# Designing a minibinder for a putative NAD(P)H nitroreductase

The surface this binder covers is mainly a pair of helices and the short loop between them, where acidic and basic side chains mix with alanines and glycines. It belongs to a putative NAD(P)H nitroreductase from Pseudomonadota. The binder is a helical protein of 91 residues.

Target sequence: MHDSVLERVTLRRSLGAKYLTTPAPSKEDYAEALTWAIAAPDHCHLSPARFVVIEERQKFADFFEAGALADGADQEGAQRARSKALKAPAMVAVVAKIDEHNERVPTHEQWMTVGAATSNFLAALELKGFAGKIVSGSSTHYRDAVDALCKKGEVIACWIMLGTAKPDAPGAEVRSIYDELLTYFS

Starting binder: GMTKEEALRAFARAMGVPMNIDYDNLSEDAKSAASVLVDATLAAGGGLPSPRQIKEAAHRKGFDEDELLEDLAEVMDAEAIEKLRRYLDSD

Modelled complex:
């Protein structure tokens, strides 16, 4: 089942960090994934998504620990947050620049482009033999992470945890297709 | 008080689900997830914790709802996890 890009992409499933091991994507792998990401439909070519490979993992573990404490976690919760920043072989931030005052492109279209770019990035890495998962939630708002990654007008849209799937990872996900998901106006 | 195992048994009875209470043989992630249920049950005085009590305990221990349910897979079967998910969504 190696012969079709369509088949490979439709079988992709998200795998959390506990199912990921080395190798992580190389710089060349990320560069290729970026070419797929920028192919996303992008009204007026705003380039609302950019990708940051987090190499300073211990620094981000510190950011997650501190952010969790500021957000009401206890010491055990803060240590858990720290561990999440370290568990996957690779971690990428998706940073979104949303222009709320754009007269031609409403913000929902800009967010659709961010999602499309992220999905293309993941699809390219899947075809190169990697696996991963989009992770979001409170950590995308942690002050130190935002200060480290974001310029004015930018937010962390999500994290991508990446690696190579372990032998015991769950296999391809069977997806239900419902009639209402594709209809014809007649 | 109530031991971790006693709290998990109380939770299992109150929710009407089977649970694997062999605490010492759980992975570290599963122990942390089970401790959310322990803390919520203790906050409820040994009764069925409300969805809010479970969510607050999860938040303090660094879980969102999806993470909690995923890491409870060593403790609860798929049917029990779906029942808990529906209970949490009833808030």
């Amino acid at each position: 089942m190696h012969d079709s890009v369509l088949e490979r992409v439709t079988l992709r499933r998200s795998l959390g960090a506990k199912y990921l091991t080395t190798p992580a994507p190389s710089k060349e792998d990320y560069a290729e994934a970026l070419t797929w990401a920028i192919a996303a439909p992008d009204h007026c070519h705003l380039s609302p998504a950019r990708f940051v490979v987090i190499e300073e993992r211990q620094k981000f573990a510190d950011f997650f620990e501190a952010g969790a404490l500021a957000d009401g976690a206890d010491q055990e919760g803060a240590q858990r947050a720290r561990s999440k920043a370290l568990k996957a072989p690779a971690m990428v931030a998706v940073v979104a620049k949303i222009d709320e005052h754009n007269e031609r492109v409403p913000t929902h279209e800009q967010w659709m482009t961010v999602g499309a770019a992220t999905s293309n990035f993941l699809a390219a890495l899947e075809l190169k033999g990697f696996a991963g998962k989009i992770v979001s939630g409170s950590s995308t708002h942690y002050r130190d992470a935002v200060d480290a990654l974001c310029k004015k007008g930018e937010v962390i849209a999500c994290w991508i945890m990446l690696g190579t799937a372990k032998p015991d990872a769950p296999g391809a996900e069977v997806r239900s297709i419902y009639d209402e998901l594709l209809t014809y106006f007649s | 008080g109530m031991t971790k195992e006693e709290a998990l048994r109380a939770f299992a009875r109150a929710m009407g689900v089977p649970m694997n209470i062999d605490y010492d043989n759980l992975s570290e992630d599963a122990k942390s997830a089970a401790s959310v249920l322990v803390d919520a049950t203790l906050a409820a005085g040994g009764g069925l914790p409300s969805p809010r009590q479970i969510k607050e305990a999860a938040h303090r221990k660094g879980f969102d709802e999806d993470e909690l349910l995923e890491d409870l897979a060593e403790v609860m079967d798929a049917e029990a996890i779906e029942k808990l998910r529906r209970y949490l969504d009833s808030d």

Every structure and binding change here comes from a computational model, and none has been measured. Each candidate is compared with the parent sequence, meaning the best design so far. Residues belong to the binder unless marked as the target's.

## Charged contacts and the loop after helix 3

D29, in helix 2, forms salt bridges with target R80 and K87, while binder D71, in helix 4, also pairs with target R80. Which way does binding move with D29Y/D71E?

Prediction: Downward. Y29 rests against target K87, and E71 turns to target K18. Both positions give up target R80, a likely cost, though the effects of the two replacements cannot be separated.

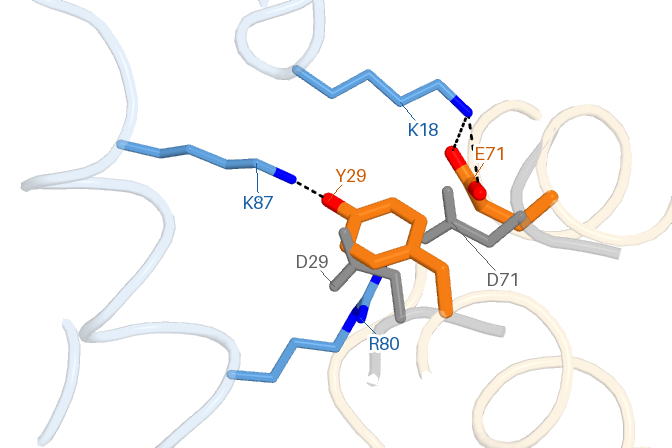
D29Y/D71E beside target K18, R80 and K87, with old side chains gray, new ones orange and target residues blue. Here and below, any dashes link polar atoms that lie close in one sampled model; some don't hold up in repeat predictions, and the text doesn't count them.

K61, in helix 3, bridges the acidic target residues D74 and E76. Is K61N a gain, a loss or neutral for binding?

Prediction: A large loss. The candidate has no reliable modelled placement on the target. Asparagine is short and uncharged, so it probably cannot hold the two carboxylates as lysine does.

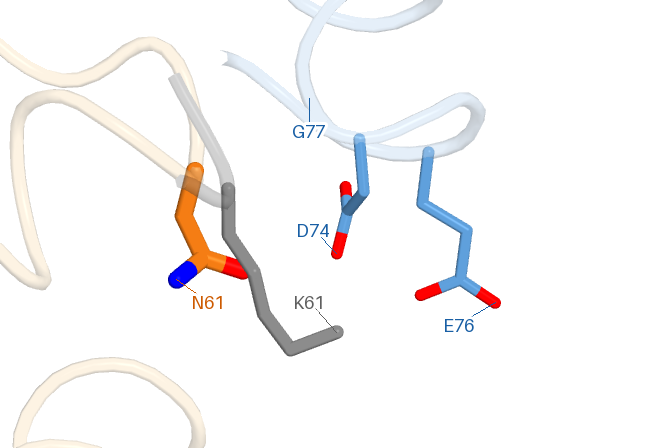
K61N with target D74, E76 and G77.

F63, in the loop after helix 3, lies against target R80. What is the verdict on F63Q?

Prediction: Detrimental. Glutamine still touches target R80, but the salt bridge from E70 to target K133 disappears. A flat aromatic ring may support arginine better than a flexible polar side chain does.

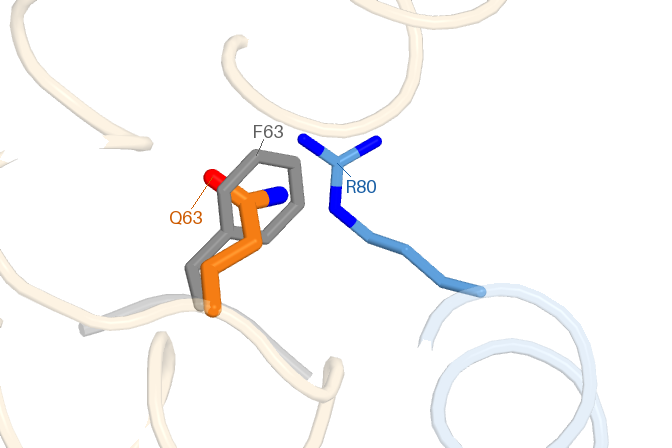
F63Q beside target R80.

E67, in helix 4, pairs with target K84. Might E67R be expected to bind more poorly?

Prediction: Yes, much poorer binding is expected. No dependable bound arrangement emerges. Reversing the charge near a lysine probably turns attraction into repulsion.

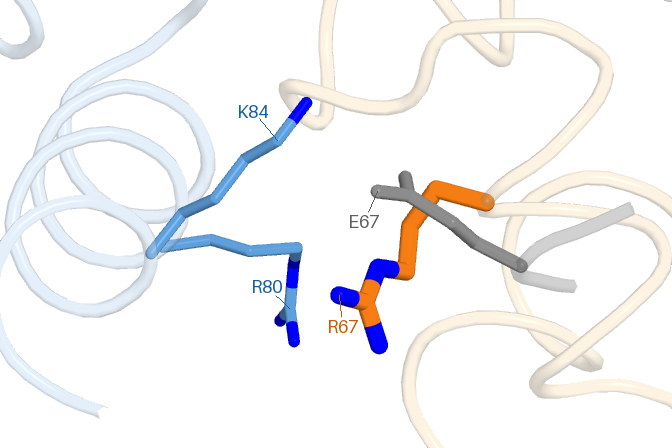
E67R with target R80 and K84.

H59, in helix 3, leans on target D71 and hydrogen-bonds to its backbone. Can H59Y be made without losing binding?

Prediction: No, binding likely drops. Tyrosine keeps the packing but loses the hydrogen bond, perhaps because its hydroxyl lies farther out than histidine's ring nitrogens.

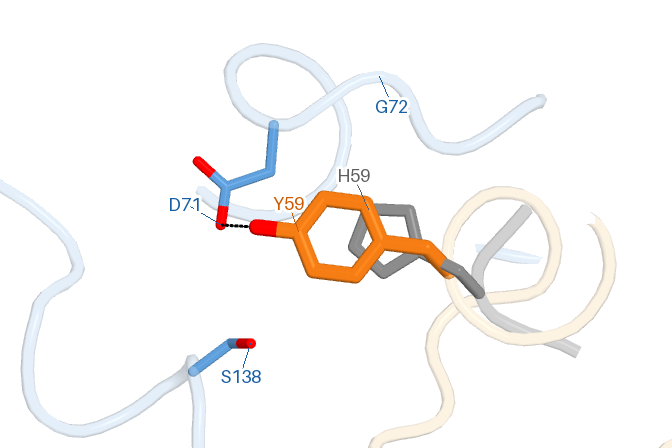
H59Y near target D71, G72 and S138.

Binder D71 makes a salt bridge with target R80. In which direction does D71A take binding?

Prediction: Nowhere; it stays about flat. Alanine has no lasting contact with the target, and D29 loses its bridge to target K87. Both bridges appear dispensable, possibly because D29 still pairs with target R80. The replacement is not kept.

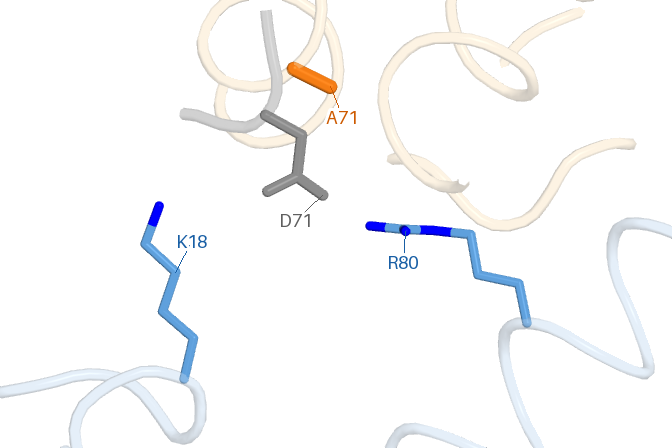
D71A with target K18 and R80.

R60, in helix 3, shares a backbone-to-backbone hydrogen bond with target D74. Should R60N be labelled gain, loss or neutral?

Prediction: Loss. The backbone bond survives and binder D71 gains a bridge to target K18, so the contacts do not explain the result. Asparagine's weaker preference for helices, or the removal of a positive charge near an acidic loop, may contribute.

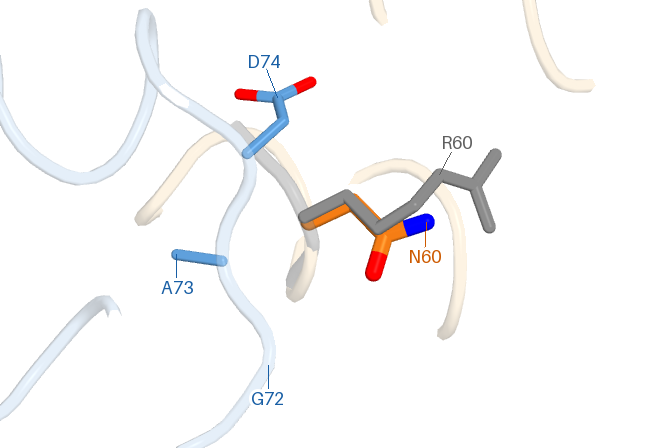
R60N beside target G72, A73 and D74.

## Around target D74 and E76

The parent sequence is still the starting binder, in which S35 of helix 2 only grazes target E76. What is the verdict on S35H?

Prediction: Beneficial. Histidine hydrogen-bonds to target E76 and packs against it, probably because it spans a gap that serine cannot. The gain comes even though D39 now sits near the like-charged target D74. S35H enters the parent sequence.

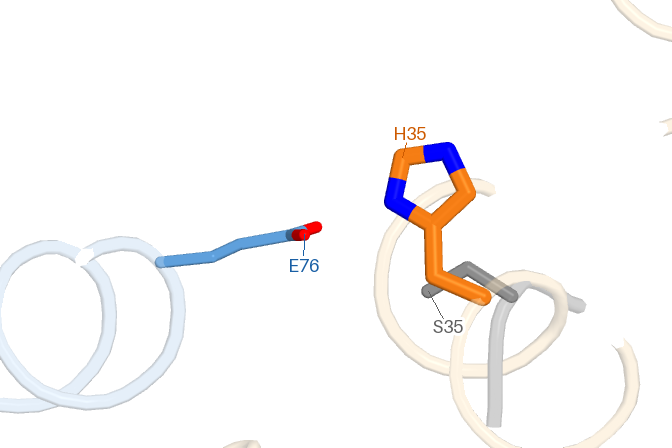
S35H beside target E76.

K61 both packs against and pairs with target D74 and E76, while E70, in helix 4, bridges to target K133. Might K61R/E70N weaken binding?

Prediction: Yes, a steep drop is expected. The binder finds no convincing position on the target. Arginine keeps the charge, but its broad tip may fit poorly, and asparagine cannot form E70's salt bridge. Either replacement could be responsible.

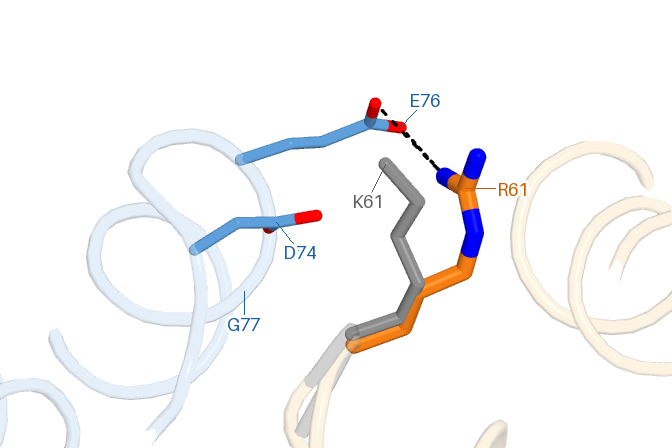
K61R, from K61R/E70N, with target D74, E76 and G77.

D39, in helix 2, lies close to target D74, one of the two acids that K61 holds. Can D39K/K61R be made at no cost to binding?

Prediction: No, binding likely falls sharply. K39 makes no stable contact. R61 retains both salt bridges but loses lysine's packing, and H35 lets go of target E76. Arginine may disturb this crowded spot, which would fit both candidates that carry it, although neither tests it alone.

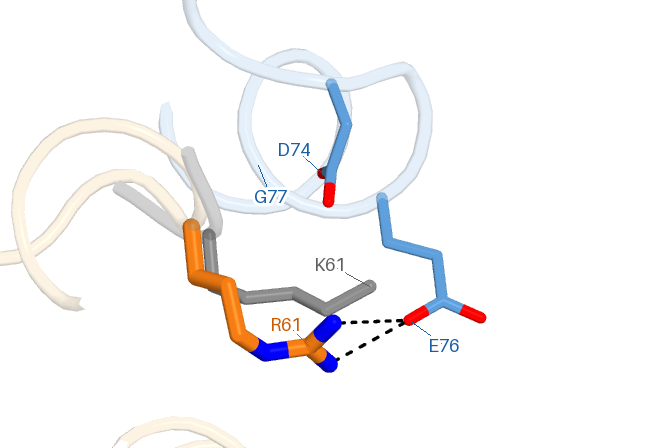
K61R, from D39K/K61R, with target D74, E76 and G77.

## The binder's loop and helix 2

G62, in the loop, hydrogen-bonds through its backbone to target R80 and K84. Which way does binding move with G62L?

Prediction: Upward. Leucine packs against target G77, R80 and A81 and keeps the backbone bond to target R80. The target's small glycine and alanine probably leave room for a nonpolar side chain. Filling it seems to outweigh losing the bond to target K84 and E70's bridge to target K133. G62L is carried forward.

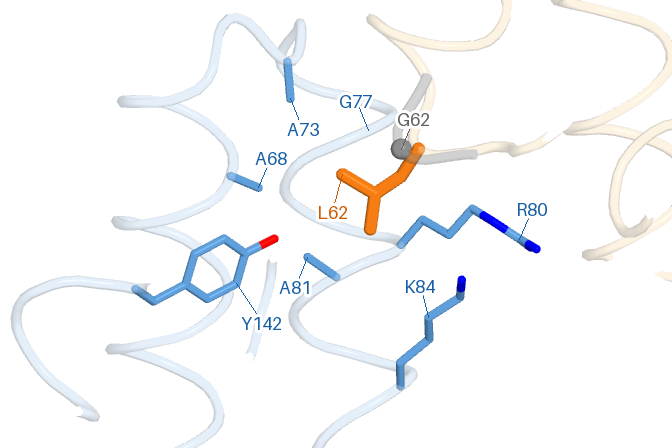
G62L among target residues including G77, R80, A81 and K84.

H35 presses against target E76 and hydrogen-bonds to it. Is H35Y a gain, a loss or neutral?

Prediction: A large loss. Tyrosine touches target E76 without the hydrogen bond, and H59 loses its bond to the backbone of target D71. The larger ring may both misplace its polar group and nudge the binder out of position.

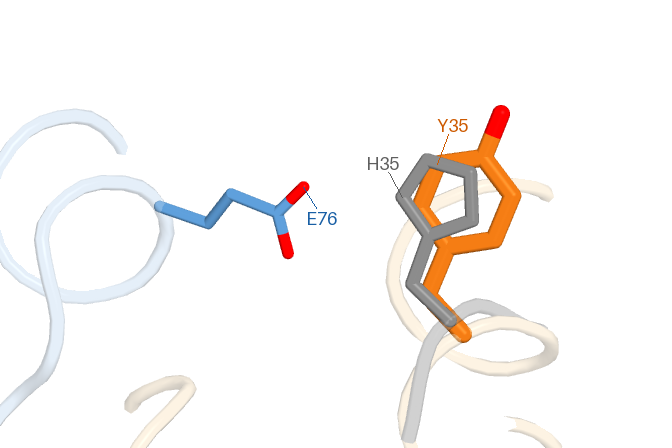
H35Y beside target E76.

L42, in helix 2, has no persistent target contact, while L62 lies on target G77, R80 and A81. What is the verdict on L42K/L62V?

Prediction: Beneficial. K42 also stays clear of the target. V62 packs against target G77 and A81 and holds target R80 only through the backbone bond. No new contact explains the gain. Compact valine may fit better, or lysine may suit position 42, but neither can take the credit alone. Both join the parent sequence.

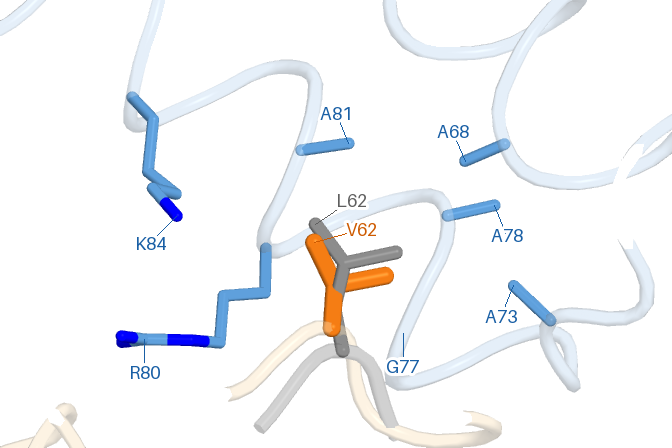
L62V, from L42K/L62V, among target residues including G77, R80 and A81.

V62 covers target G77 and A81. Might V62T be expected to bind more poorly?

Prediction: No; binding should be similar. Threonine has nearly valine's shape and keeps its contacts, adding a hydrogen bond to the backbone of target G77 and a backbone bond to target K84. These may only repay the cost of taking a hydroxyl out of water. Valine stays.

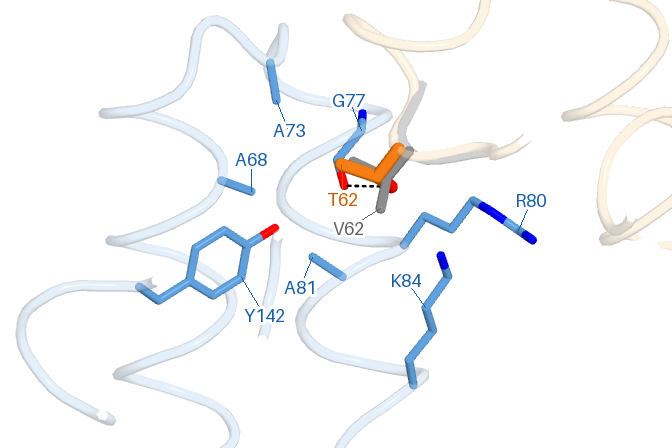
V62T among target residues including G77, R80, A81 and K84.

## Along the target's loop and the next helical turn

R60 meets target D74 backbone to backbone. Can R60P be made without losing binding?

Prediction: No, binding likely drops a long way. No trustworthy complex is modelled. Proline lacks an amide hydrogen and restricts the main chain, so it probably distorts helix 3 right beside K61.

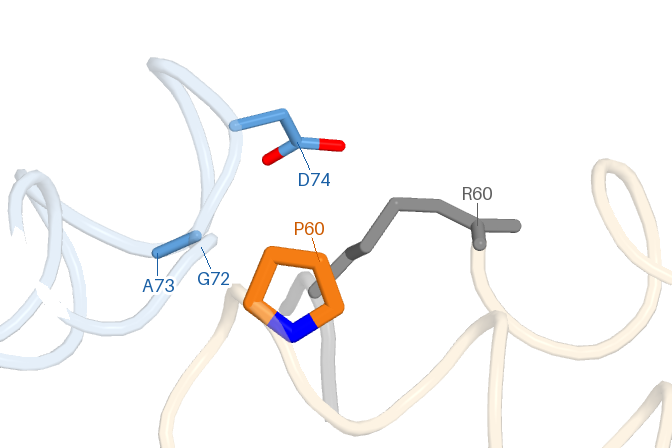
R60P laid onto the pose of the parent sequence, beside target G72, A73 and D74.

H35 still supplies packing and a hydrogen bond to target E76. Which direction does binding take with H35S?

Prediction: Downward. Serine once again hardly reaches target E76. This reversal supports the idea that histidine's reach matters, even with positions 42 and 62 changed.

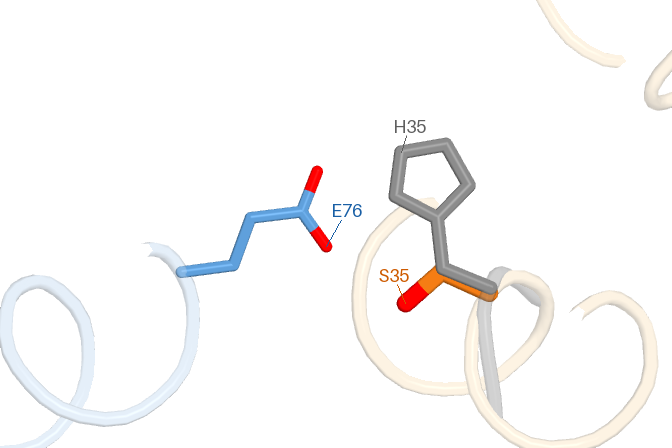
H35S beside target E76.

R60 contacts target D74 through its main chain. Does R60Y count as gain, loss or neutral?

Prediction: A large loss. The backbone bond remains, so the contacts again offer no explanation. Asparagine, proline and tyrosine all lack arginine's charge and favor helices less, and either property could matter.

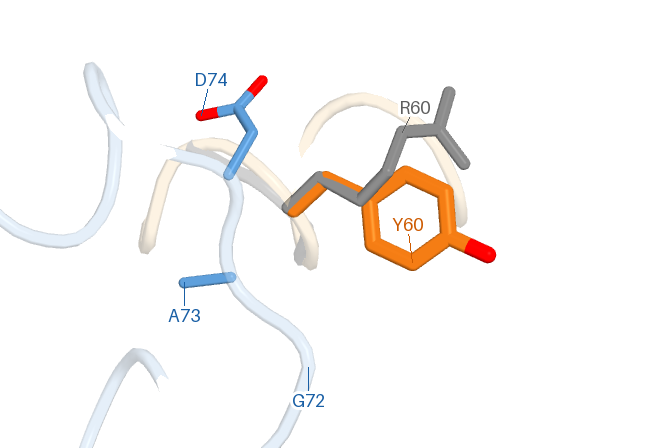
R60Y with target G72, A73 and D74.

## The whole interface

The best design carries S35H/L42K/G62V and is predicted to bind far better than the starting binder, with a confidently modelled interface.

Final binder: GMTKEEALRAFARAMGVPMNIDYDNLSEDAKSAAHVLVDATKAAGGGLPSPRQIKEAAHRKVFDEDELLEDLAEVMDAEAIEKLRRYLDSD

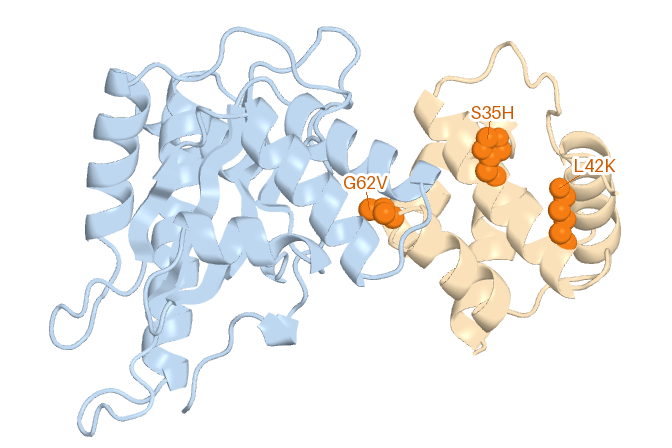
The final complex, with the target pale blue, the binder pale orange and side chains that differ from the start as orange spheres.

The predictions favor a binder that matches two charged patches. The acidic one, target D74 and E76, is best met by lysine at 61 and histidine at 35, with S32 adding a hydrogen bond to target E76. Nearby, H59 and R60 bond to the target's backbone, and arginine is preferred at 60 even though its contact uses the main chain.

At the basic patch, D29 pairs with target R80 and K87, E67 pairs with target R80 and K84, and aromatic F63 supports target R80. Binder D71 appears optional. Between the patches, target G77 and A81 favor a side chain at 62 that packs against them, with valine and threonine about equal.

The predictions argue against a positive charge at 67, tyrosine at 35 or 59, glutamine at 63, and asparagine, proline or tyrosine at 60. At 61 they disfavor asparagine and cast doubt on arginine, which is tried only alongside other replacements.